# An antibody Fv against a YlxR family protein

The target was a YlxR family protein from Leptolyngbyales.

Target sequence: MKPNLRCCVSCRKIADKEDFWRIVRVYSTRTVQLDHGMGRSAYLCPTAACLQAAQKKNRLARALRVTVPETLYQVLWQRLAEDSASPRTPDPDATFPSSQASPPVQGLG

Starting Fv, with each chain numbered sequentially: VH: QVQLQQSGPGLVKPSQTLSLTCGISGDSVSDSYLFWNWLRQSPSRGLEWLGRTYYSSKWQNDYAVSMKSRITINPDTSRNQFSLQLNSVTPEDTAVYYCARMSLSDDPDGTMALDVWGRGTLVTVSS VL: QSVLTQPPSASGTPGQRVTISCSGSSSNIGDLDVNWYQQVPGKPPKLLIYYNDKRASGVSDRFSGSKSGTSASLAISGLQSEDEADYYCEAVDLSLGSMVFGGGTKLTVL

Modelled complex:
Amino acid sequence: MKPNLRCCVSCRKIADKEDFWRIVRVYSTRTVQLDHGMGRSAYLCPTAACLQAAQKKNRLARALRVTVPETLYQVLWQRLAEDSASPRTPDPDATFPSSQASPPVQGLG
Amino acid sequence: QVQLQQSGPGLVKPSQTLSLTCGISGDSVSDSYLFWNWLRQSPSRGLEWLGRTYYSSKWQNDYAVSMKSRITINPDTSRNQFSLQLNSVTPEDTAVYYCARMSLSDDPDGTMALDVWGRGTLVTVSS
Amino acid sequence: QSVLTQPPSASGTPGQRVTISCSGSSSNIGDLDVNWYQQVPGKPPKLLIYYNDKRASGVSDRFSGSKSGTSASLAISGLQSEDEADYYCEAVDLSLGSMVFGGGTKLTVL
């Protein structure tokens, strides 16, 4: 009966958690990773407008209470570019270090 | 300067459909950073969010769970407006109806709050 | 009857500071942002505060917002007669699956 609802950090959309990207601060390591893990989570619509707003207004860091590496945003921009071109298999290697800054990964602007 | 102009009949009979329109000047209804909302306000229920429409790869709607079975919100890009239809109205639907904008834009006022409002339209549902 | 509870009224004299509370729960204010609106009688609501504590463009710095735990507060310093209005808090509530508003607080400037 109760839907498993979450709220997008950018646009405040309320939907089933499956409708969002999930960003996780892993409890034991305090590292931030995409899609999986146990820990405090933030949810984001998989759209350019919501991703841009989250990045520019530091929404994920506020929700997760840690620094979010720029490389995480670069991977999400890559996902949007690939998804809008055509249906494709998911990106197999989306892994990020902890809340500390990591070397930048090439991505969209 | 963004402005919202509401129009529609102020009297609707029970069981009919309430229809309102909100014209937009200063923005485009299809701007993917903007979200176009309908709300209402009555003495018994206070302020209630009803739903919104917006463009994100395609036209999307989000409706309040309590309203989903009766509500439709549609954009009209050729007229730069959006509409509300509420089916099967009863006297409990009597309220002042507002359209309002929500913005993700970064500067100066990407607020994720209802930052521009129409003037309101009193709609009375009465036999 | 709202899940966001506000006192129905508040009052102060010109120059004073007044606070208006908004009490919620872990399904709304606890983890989600709060916005505040001012409504002068006969007019639509006007955004005052977003993201808990950010002032909207053109809003006087006499208005400030804060949030702690499951409660939020709007403060108005240097109270003026033009501040006489209704004030509403707003947040998303995950149990109801909707944006929700508090019942409103009527501020009277004595």
């Amino acid at each position: 009966m109760k839907p498993n609802l979450r709220c997008c950090v950018s646009c405040r959309k309320i939907a089933d958690k499956e409708d969002f990207w999930r960003i996780v601060r892993v409890y034991s390591t305090r590292t931030v990773q995409l899609d999986h893990g146990m820990g405090r989570s933030a949810y984001l619509c998989p759209t350019a407008a919501c991703l841009q707003a989250a990045q520019k207004k530091n929404r994920l860091a506020r929700a997760l209470r840690v620094t979010v590496p720029e490389t995480l945003y670069q991977v999400l921009w890559q996902r949007l570019a690939e998804d809008s071109a055509s249906p494709r298999t998911p990106d197999p290697d989306a892994t990020f270090p902890s809340s500390q800054a990591s070397p930048p990964v090439q991505g969209l602007g | 300067q963004v402005q919202l102009q509401q129009s529609g009949p102020g009297l609707v009979k029970p069981s009919q459909t309430l229809s309102l329109t909100c014209g937009i000047s200063g923005d485009s209804v299809s701007d993917s950073y903007l979200f176009w909302n309908w709300l209402r306000q009555s003495p018994s229920r206070g302020l209630e969010w009803l739903g919104r429409t917006y463009y994100s790869s395609k036209w999307q709607n989000d409706y309040a769970v309590s309203m989903k079975s009766r509500i439709t919100i549609n954009p009209d890009t050729s007229r730069n407006q959006f509409s509300l239809q509420l089916n099967s109205v009863t006297p409990e639907d009597t309220a002042v109806y507002y359209c309002a904008r929500m913005s993700l834009s970064d500067d100066p006022d990407g607020t994720m709050a209802l930052d521009v409002w129409g003037r309101g339209t009193l709609v009375t549902v009465s036999s | 009857q709202s899940v966001l509870t506000q006192p129905p009224s508040a009052s102060g004299t010109p120059g004073q500071r007044v606070t208006i509370s908004c009490s919620g729960s872990s399904s709304n204010i606890g983890d989600l942002d709060v916005n505040w609106y001012q409504q002068v009688p006969g007019k639509p609501p006007k955004l005052l505060i977003y993201y808990n504590d950010k002032r909207a463009s053109g809003v006087s710095d006499r208005f400030s917002g804060s949030k702690s735990g499951t409660s939020a507060s709007l403060a108005i310093s240097g109270l003026q007669s033009e501040d006489e209005a209704d004030y509403y808090c707003e947040a998303v509530d995950l149990s109801l699956g909707s944006m929700v508003f508090g019942g409103g607080t009527k501020l009277t400037v004595l």

All structures here were computed, and each reported effect rests on a prediction for the interface, not on a measurement.

## The VL loops and their neighbours

Predicted affinity for the first design, VH Y33F with VL L94I, stayed about the same. Without its hydroxyl, VH Phe33 lost a hydrogen bond to target Gln52 but still lay against that residue and Ala49. In CDR-L3, Ile94 extended the leucine's contact with target Arg6 to Leu5 and Cys7. Neither swap was kept.

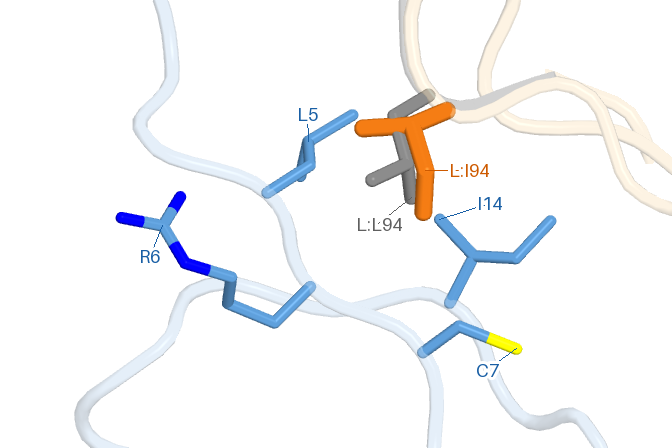
VL L94I beside target Leu5, Arg6, Cys7 and Ile14, with the old side chain gray, the new one orange and the target blue. Only one of the repeated predictions is pictured each time, with dashes for its possible hydrogen bonds; only those that persist from model to model count as bonds in the text.

The design with VL E90D and L94F was a much weaker predicted hit than the parent sequence. No reliable complex emerged, so any explanation is an inference. Glu90 had formed a salt bridge with target Arg12, which the shorter aspartate may have failed to reach, and a rigid phenyl ring may have fitted poorly beside target Arg6.

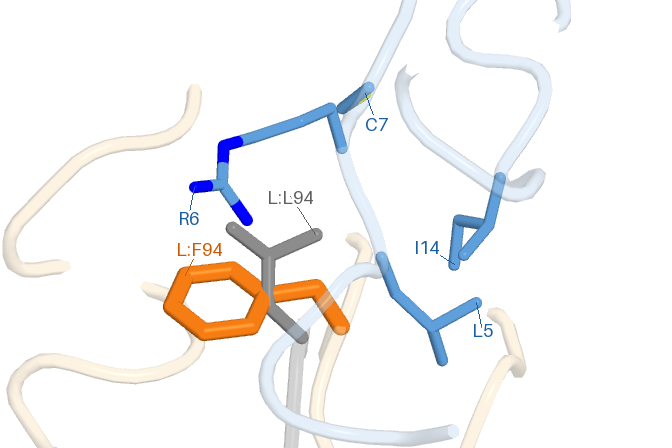
VL L94F with target Leu5, Arg6, Cys7 and Ile14.

VH D109E and VL K54E together were predicted to strengthen binding, and both entered the parent sequence. Neither original residue had held a steady contact. Afterwards, VH Glu109 only grazed target Lys57 and VL Glu54 still had no consistent partner, although nearby VL Tyr51 gained a backbone hydrogen bond with target Arg62. Replacing a lysine with an acid may have suited this basic surface, but the direct contacts explained little.

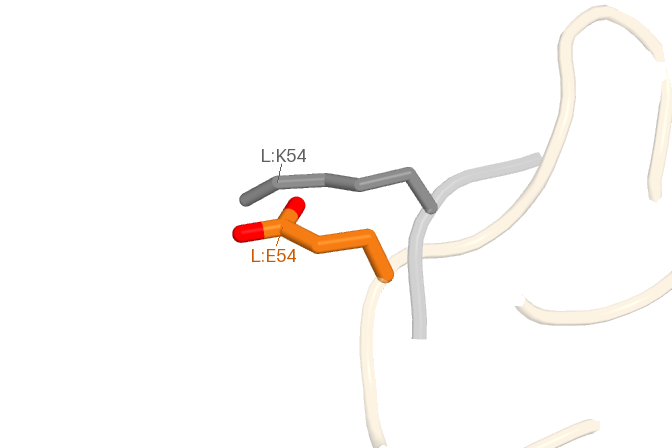
VL K54E, with no target residue near enough to be drawn.

With VL V92G and L94F, predicted binding weakened sharply, and the Fv could not be placed with confidence. Val92 had rested on target Cys7, Arg12 and Ile14, and glycine would remove that packing while loosening the loop. Phe94 had now appeared in both heavy losses, which made it suspect, though it was never tested alone.

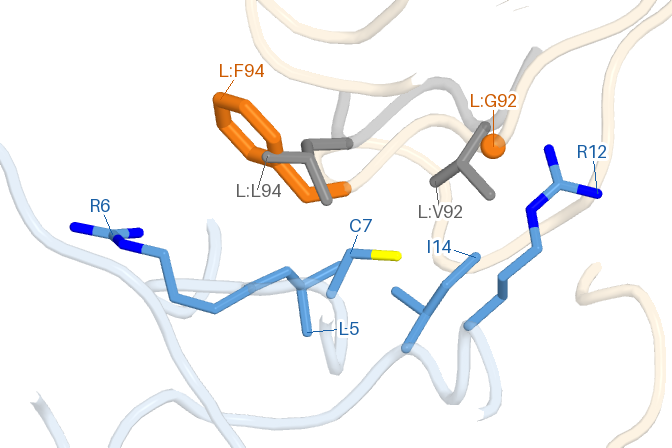
VL V92G and L94F, overlaid on the parent's pose, with target Leu5, Arg6, Cys7, Arg12 and Ile14.

## Around target Cys11 and Ile14

Carrying VH Y33A and F35Y with VL V92A and M99L, the Fv improved in predicted binding and became the parent sequence. In CDR-H1, Ala33 gave up the contacts with target Ala49 and Gln52, while Tyr35 kept a ring against Cys11. VL Ala92 retained only target Ile14, and VL Leu99 brushed Arg12 and Ile14 as methionine had. At target Lys13, VH Asp62 gained packing and VH Tyr54 lost a hydrogen bond. Smaller side chains may have let the surfaces settle together, but no single swap could be credited.

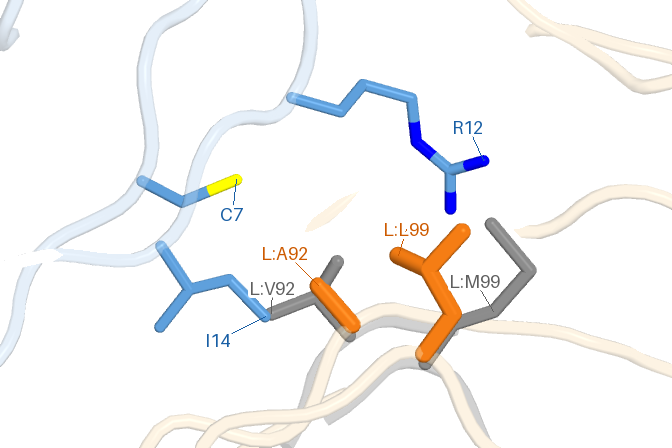
VL V92A and M99L near target Cys7, Arg12 and Ile14.

Predicted affinity for the variant with VH L104M and VL G97I went down. In CDR-H3, Met104 covered the leucine's patch of target Ser10, Cys11, Ala49 and Ala53, and added Cys50. VL Ile97 pressed on target Leu5 and Ile14, which glycine had hardly reached. Elsewhere, contacts were traded: VL Leu94 replaced Ala92 against target Ile14, and packing on Lys13 and Arg62 was lost. The new side chains may have displaced their neighbours instead of filling empty space.

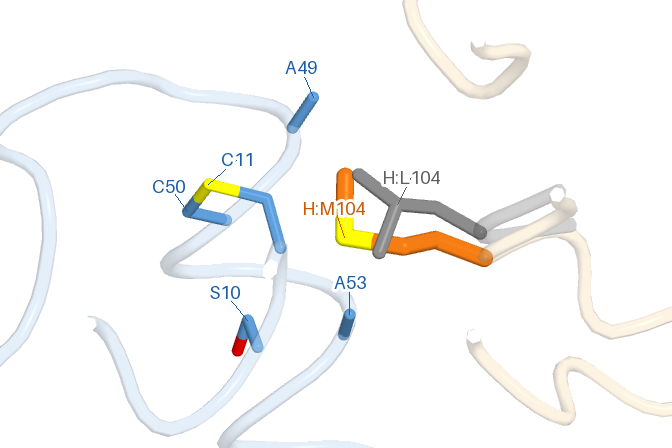
VH L104M among target Ser10, Cys11, Ala49, Cys50 and Ala53.

The design with VH G110L and VL G97P was a predicted hit comparable to the parent, which stayed in place. VH Leu110 lay along target Ala53, Lys56 and Lys57, and VL Pro97 met Leu5 and Ile14, where both glycines had made only faint contact. VL Asp33 and Glu54 gained salt bridges to target Arg59 and Lys57, respectively, but packing on Arg59, Arg62 and Ile14 was lost elsewhere. Gains and losses apparently balanced.

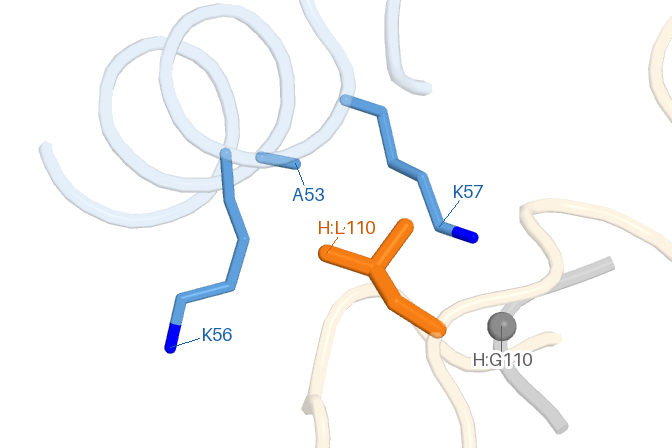
VH G110L along target Ala53, Lys56 and Lys57.

VH L104G and VL G97S were predicted to weaken binding severely, leaving no dependable pose. Leu104 had bridged the target's Ser10–Cys11 loop and the helix bearing Ala49 and Ala53. Stripping away that hydrophobic side chain was the likelier cause, although the serine near target Leu5 and Ile14 could have contributed.

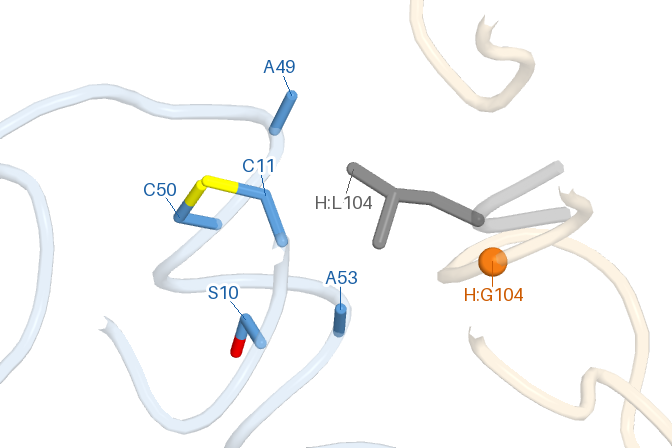
VH L104G with target Ser10, Cys11, Ala49, Cys50 and Ala53.

## CDR-H3 and the basic helix

With VH D107K and M112S, predicted binding improved, and both swaps were carried forward. Position 107 made no steady contact with either charge. Met112 had leaned on target Ser10 and Arg59, whereas Ser112 hydrogen-bonded to the Ser10 backbone and to Arg59, and packed against Arg12. The backbone of VH Gly110 also gained a hydrogen bond to target Arg59. A small hydroxyl plausibly suited this polar site better than a long nonpolar chain, though its effect was not isolated.

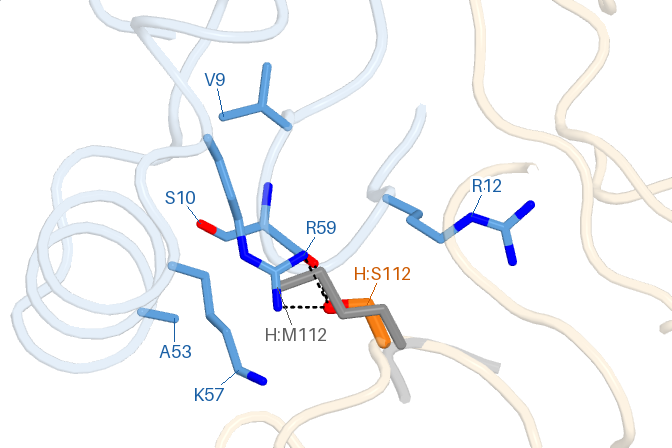
VH M112S amid target Val9, Ser10, Arg12, Ala53, Lys57 and Arg59.

Carrying VH M102L and G110Q, the Fv was essentially unchanged in predicted binding, and neither swap was adopted. Branched Leu102 scarcely reached target Cys11, on which methionine had rested. Gln110 kept a hydrogen bond to target Arg59 and added packing on Ala53, Lys57 and Arg59, perhaps offsetting that loss.

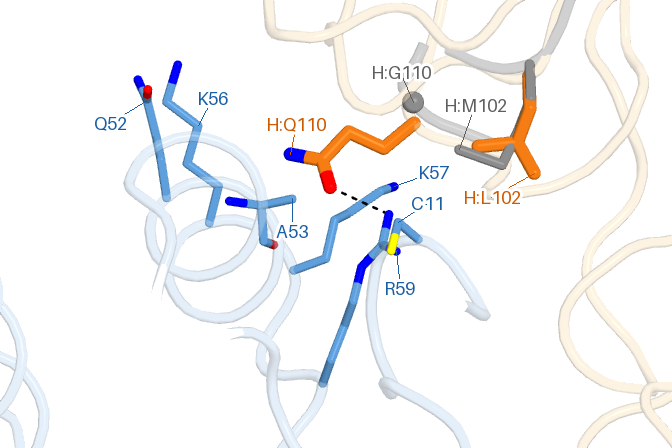
VH M102L and G110Q with target Cys11, Gln52, Ala53, Lys56, Lys57 and Arg59.

Predicted affinity for the variant combining VH S32N and G110D with VL D33G and E90R fell steeply, and no credible complex was found. VH Ser32 and VL Asp33 had only skimmed target Ala49 and Arg12, respectively, while VH Gly110 had bonded to Arg59. The clearest chemical conflict was E90R, which would put a positive charge where an acid had paired with target Arg12. The other swaps could not be ruled out.

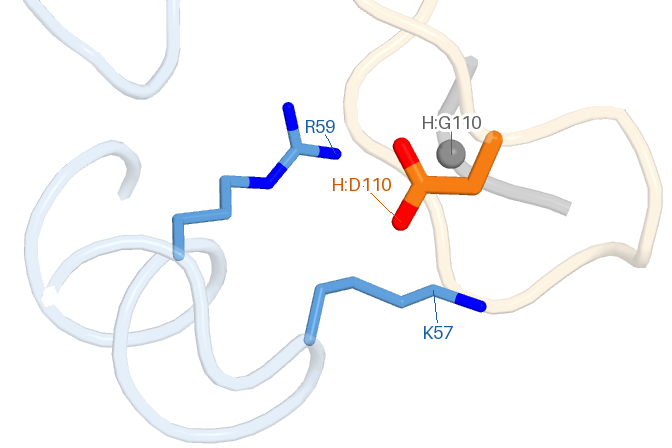
VH G110D near target Lys57 and Arg59.

The design with VH S32T and VL G97A roughly matched the parent as a predicted hit and was set aside. Each swap added just a methyl group at the rim: VH Thr32 stayed in glancing contact with target Ala49, and VL Ala97 with Leu5 and Ile14. A new backbone hydrogen bond between VH Ser112 and target Arg12 brought no evident benefit.

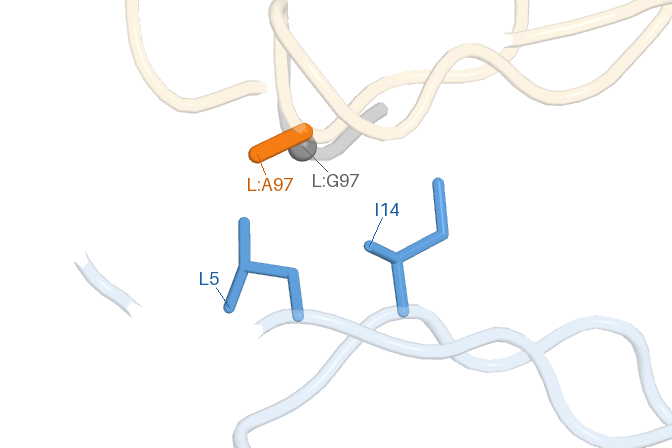
VL G97A beside target Leu5 and Ile14.

VH P108D and G110Q left predicted binding about where it was, so the parent stood. Asp108 just reached target Lys56, where proline had made no steady contact. Gln110 kept the backbone bond to target Arg59, bonded to Gln52 and packed on Ala53 and Lys57. Other CDR-H3 residues added backbone bonds along this helix, but VH Asp62 lost its salt bridge to target Lys13 and VH Leu104 left Ala49, suggesting that contact had merely been redistributed.

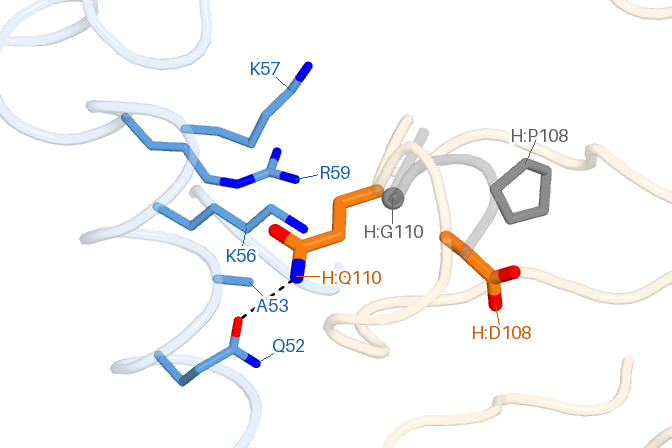
VH P108D and G110Q with target Gln52, Ala53, Lys56, Lys57 and Arg59.

## VH position 35 in CDR-H1

With VH Y35V and VL Y50Q, predicted binding weakened. Val35 no longer reached target Cys11, and the light touch of VL framework position 50 moved from target Lys57 to Arg59. The pose shifted, costing VH Leu104 its contact with target Cys50, VH Gly110 its bond to Arg59 and VH Ser112 its bond to Ser10. One or both of the lost rings may have helped to seat CDR-H3.

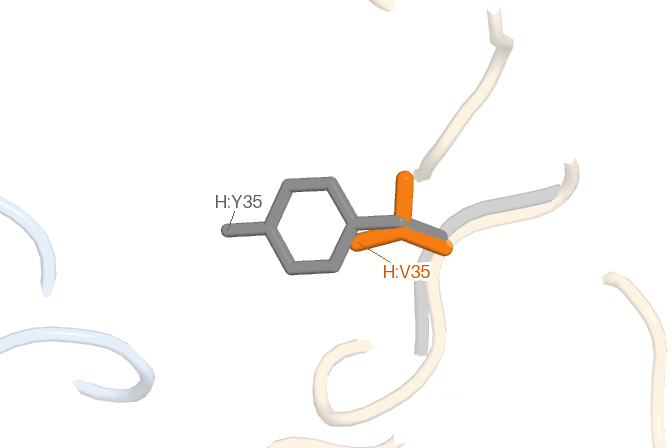
VH Y35V, with the parent laid onto the new pose and no target residue close enough to show.

Carrying VH Y35L and VL G97M, the Fv was greatly impaired in predicted binding and had no well-defined pose. Leucine, like valine, may have been a poor substitute for the flat ring against target Cys11. Methionine may also have crowded target Leu5 and Ile14, so the cause remained uncertain.

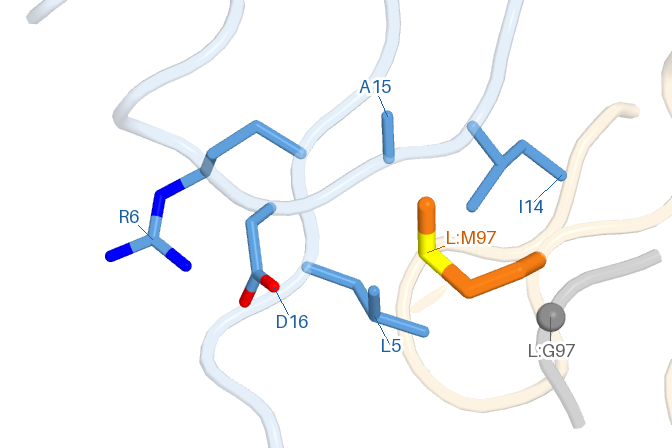
VL G97M, overlaid on the parent's pose, with target Leu5, Arg6, Ile14, Ala15 and Asp16.

## What the predictions favored

The best design carried VH Y33A, F35Y, D107K, D109E and M112S with VL K54E, V92A and M99L. Its modelled interface was confident, and its predicted binding was far better than at the start.

Final sequence: VH: QVQLQQSGPGLVKPSQTLSLTCGISGDSVSDSALYWNWLRQSPSRGLEWLGRTYYSSKWQNDYAVSMKSRITINPDTSRNQFSLQLNSVTPEDTAVYYCARMSLSDKPEGTSALDVWGRGTLVTVSS VL: QSVLTQPPSASGTPGQRVTISCSGSSSNIGDLDVNWYQQVPGKPPKLLIYYNDERASGVSDRFSGSKSGTSASLAISGLQSEDEADYYCEAADLSLGSLVFGGGTKLTVL

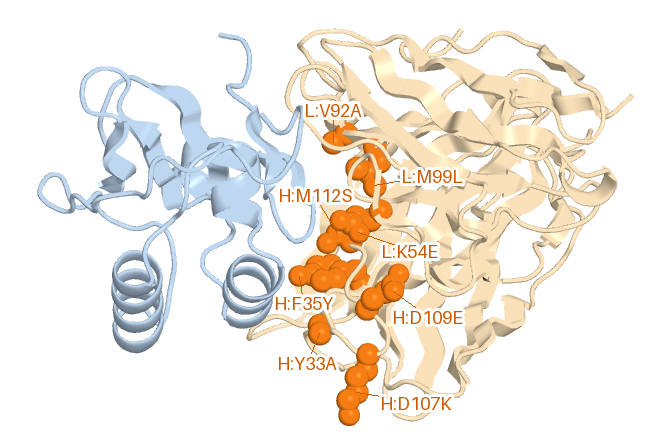
The final complex, with the target pale blue, the Fv pale orange and side chains that differ from the start shown as orange spheres.

The predictions favored a snug cover over target Cys11: an aromatic ring at VH 35, with Met102 and Leu104 alongside and VH Arg52 bonding to the cysteine's backbone. Beside it, the best design used a small hydroxyl at VH 112 to engage target Ser10 and Arg59. Acids faced the basic residues, with VL Glu90 on target Arg12, VH Asp62 on Lys13, VH Asp106 on Lys56 and VL Glu54 on Arg62. Modest aliphatic side chains, VL Leu32, Ala92 and Leu94, covered the target strands bearing Leu5, Arg6, Cys7 and Ile14.

Extra contacts from VH 110 or VL 97 brought no predicted gain. The swaps to avoid, with the caution that each was tested alongside others, were those that shortened or reversed the acid at VL 90, removed the ring at VH 35, put glycine at VH 104 or VL 92, or placed phenylalanine at VL 94 or isoleucine or methionine at VL 97.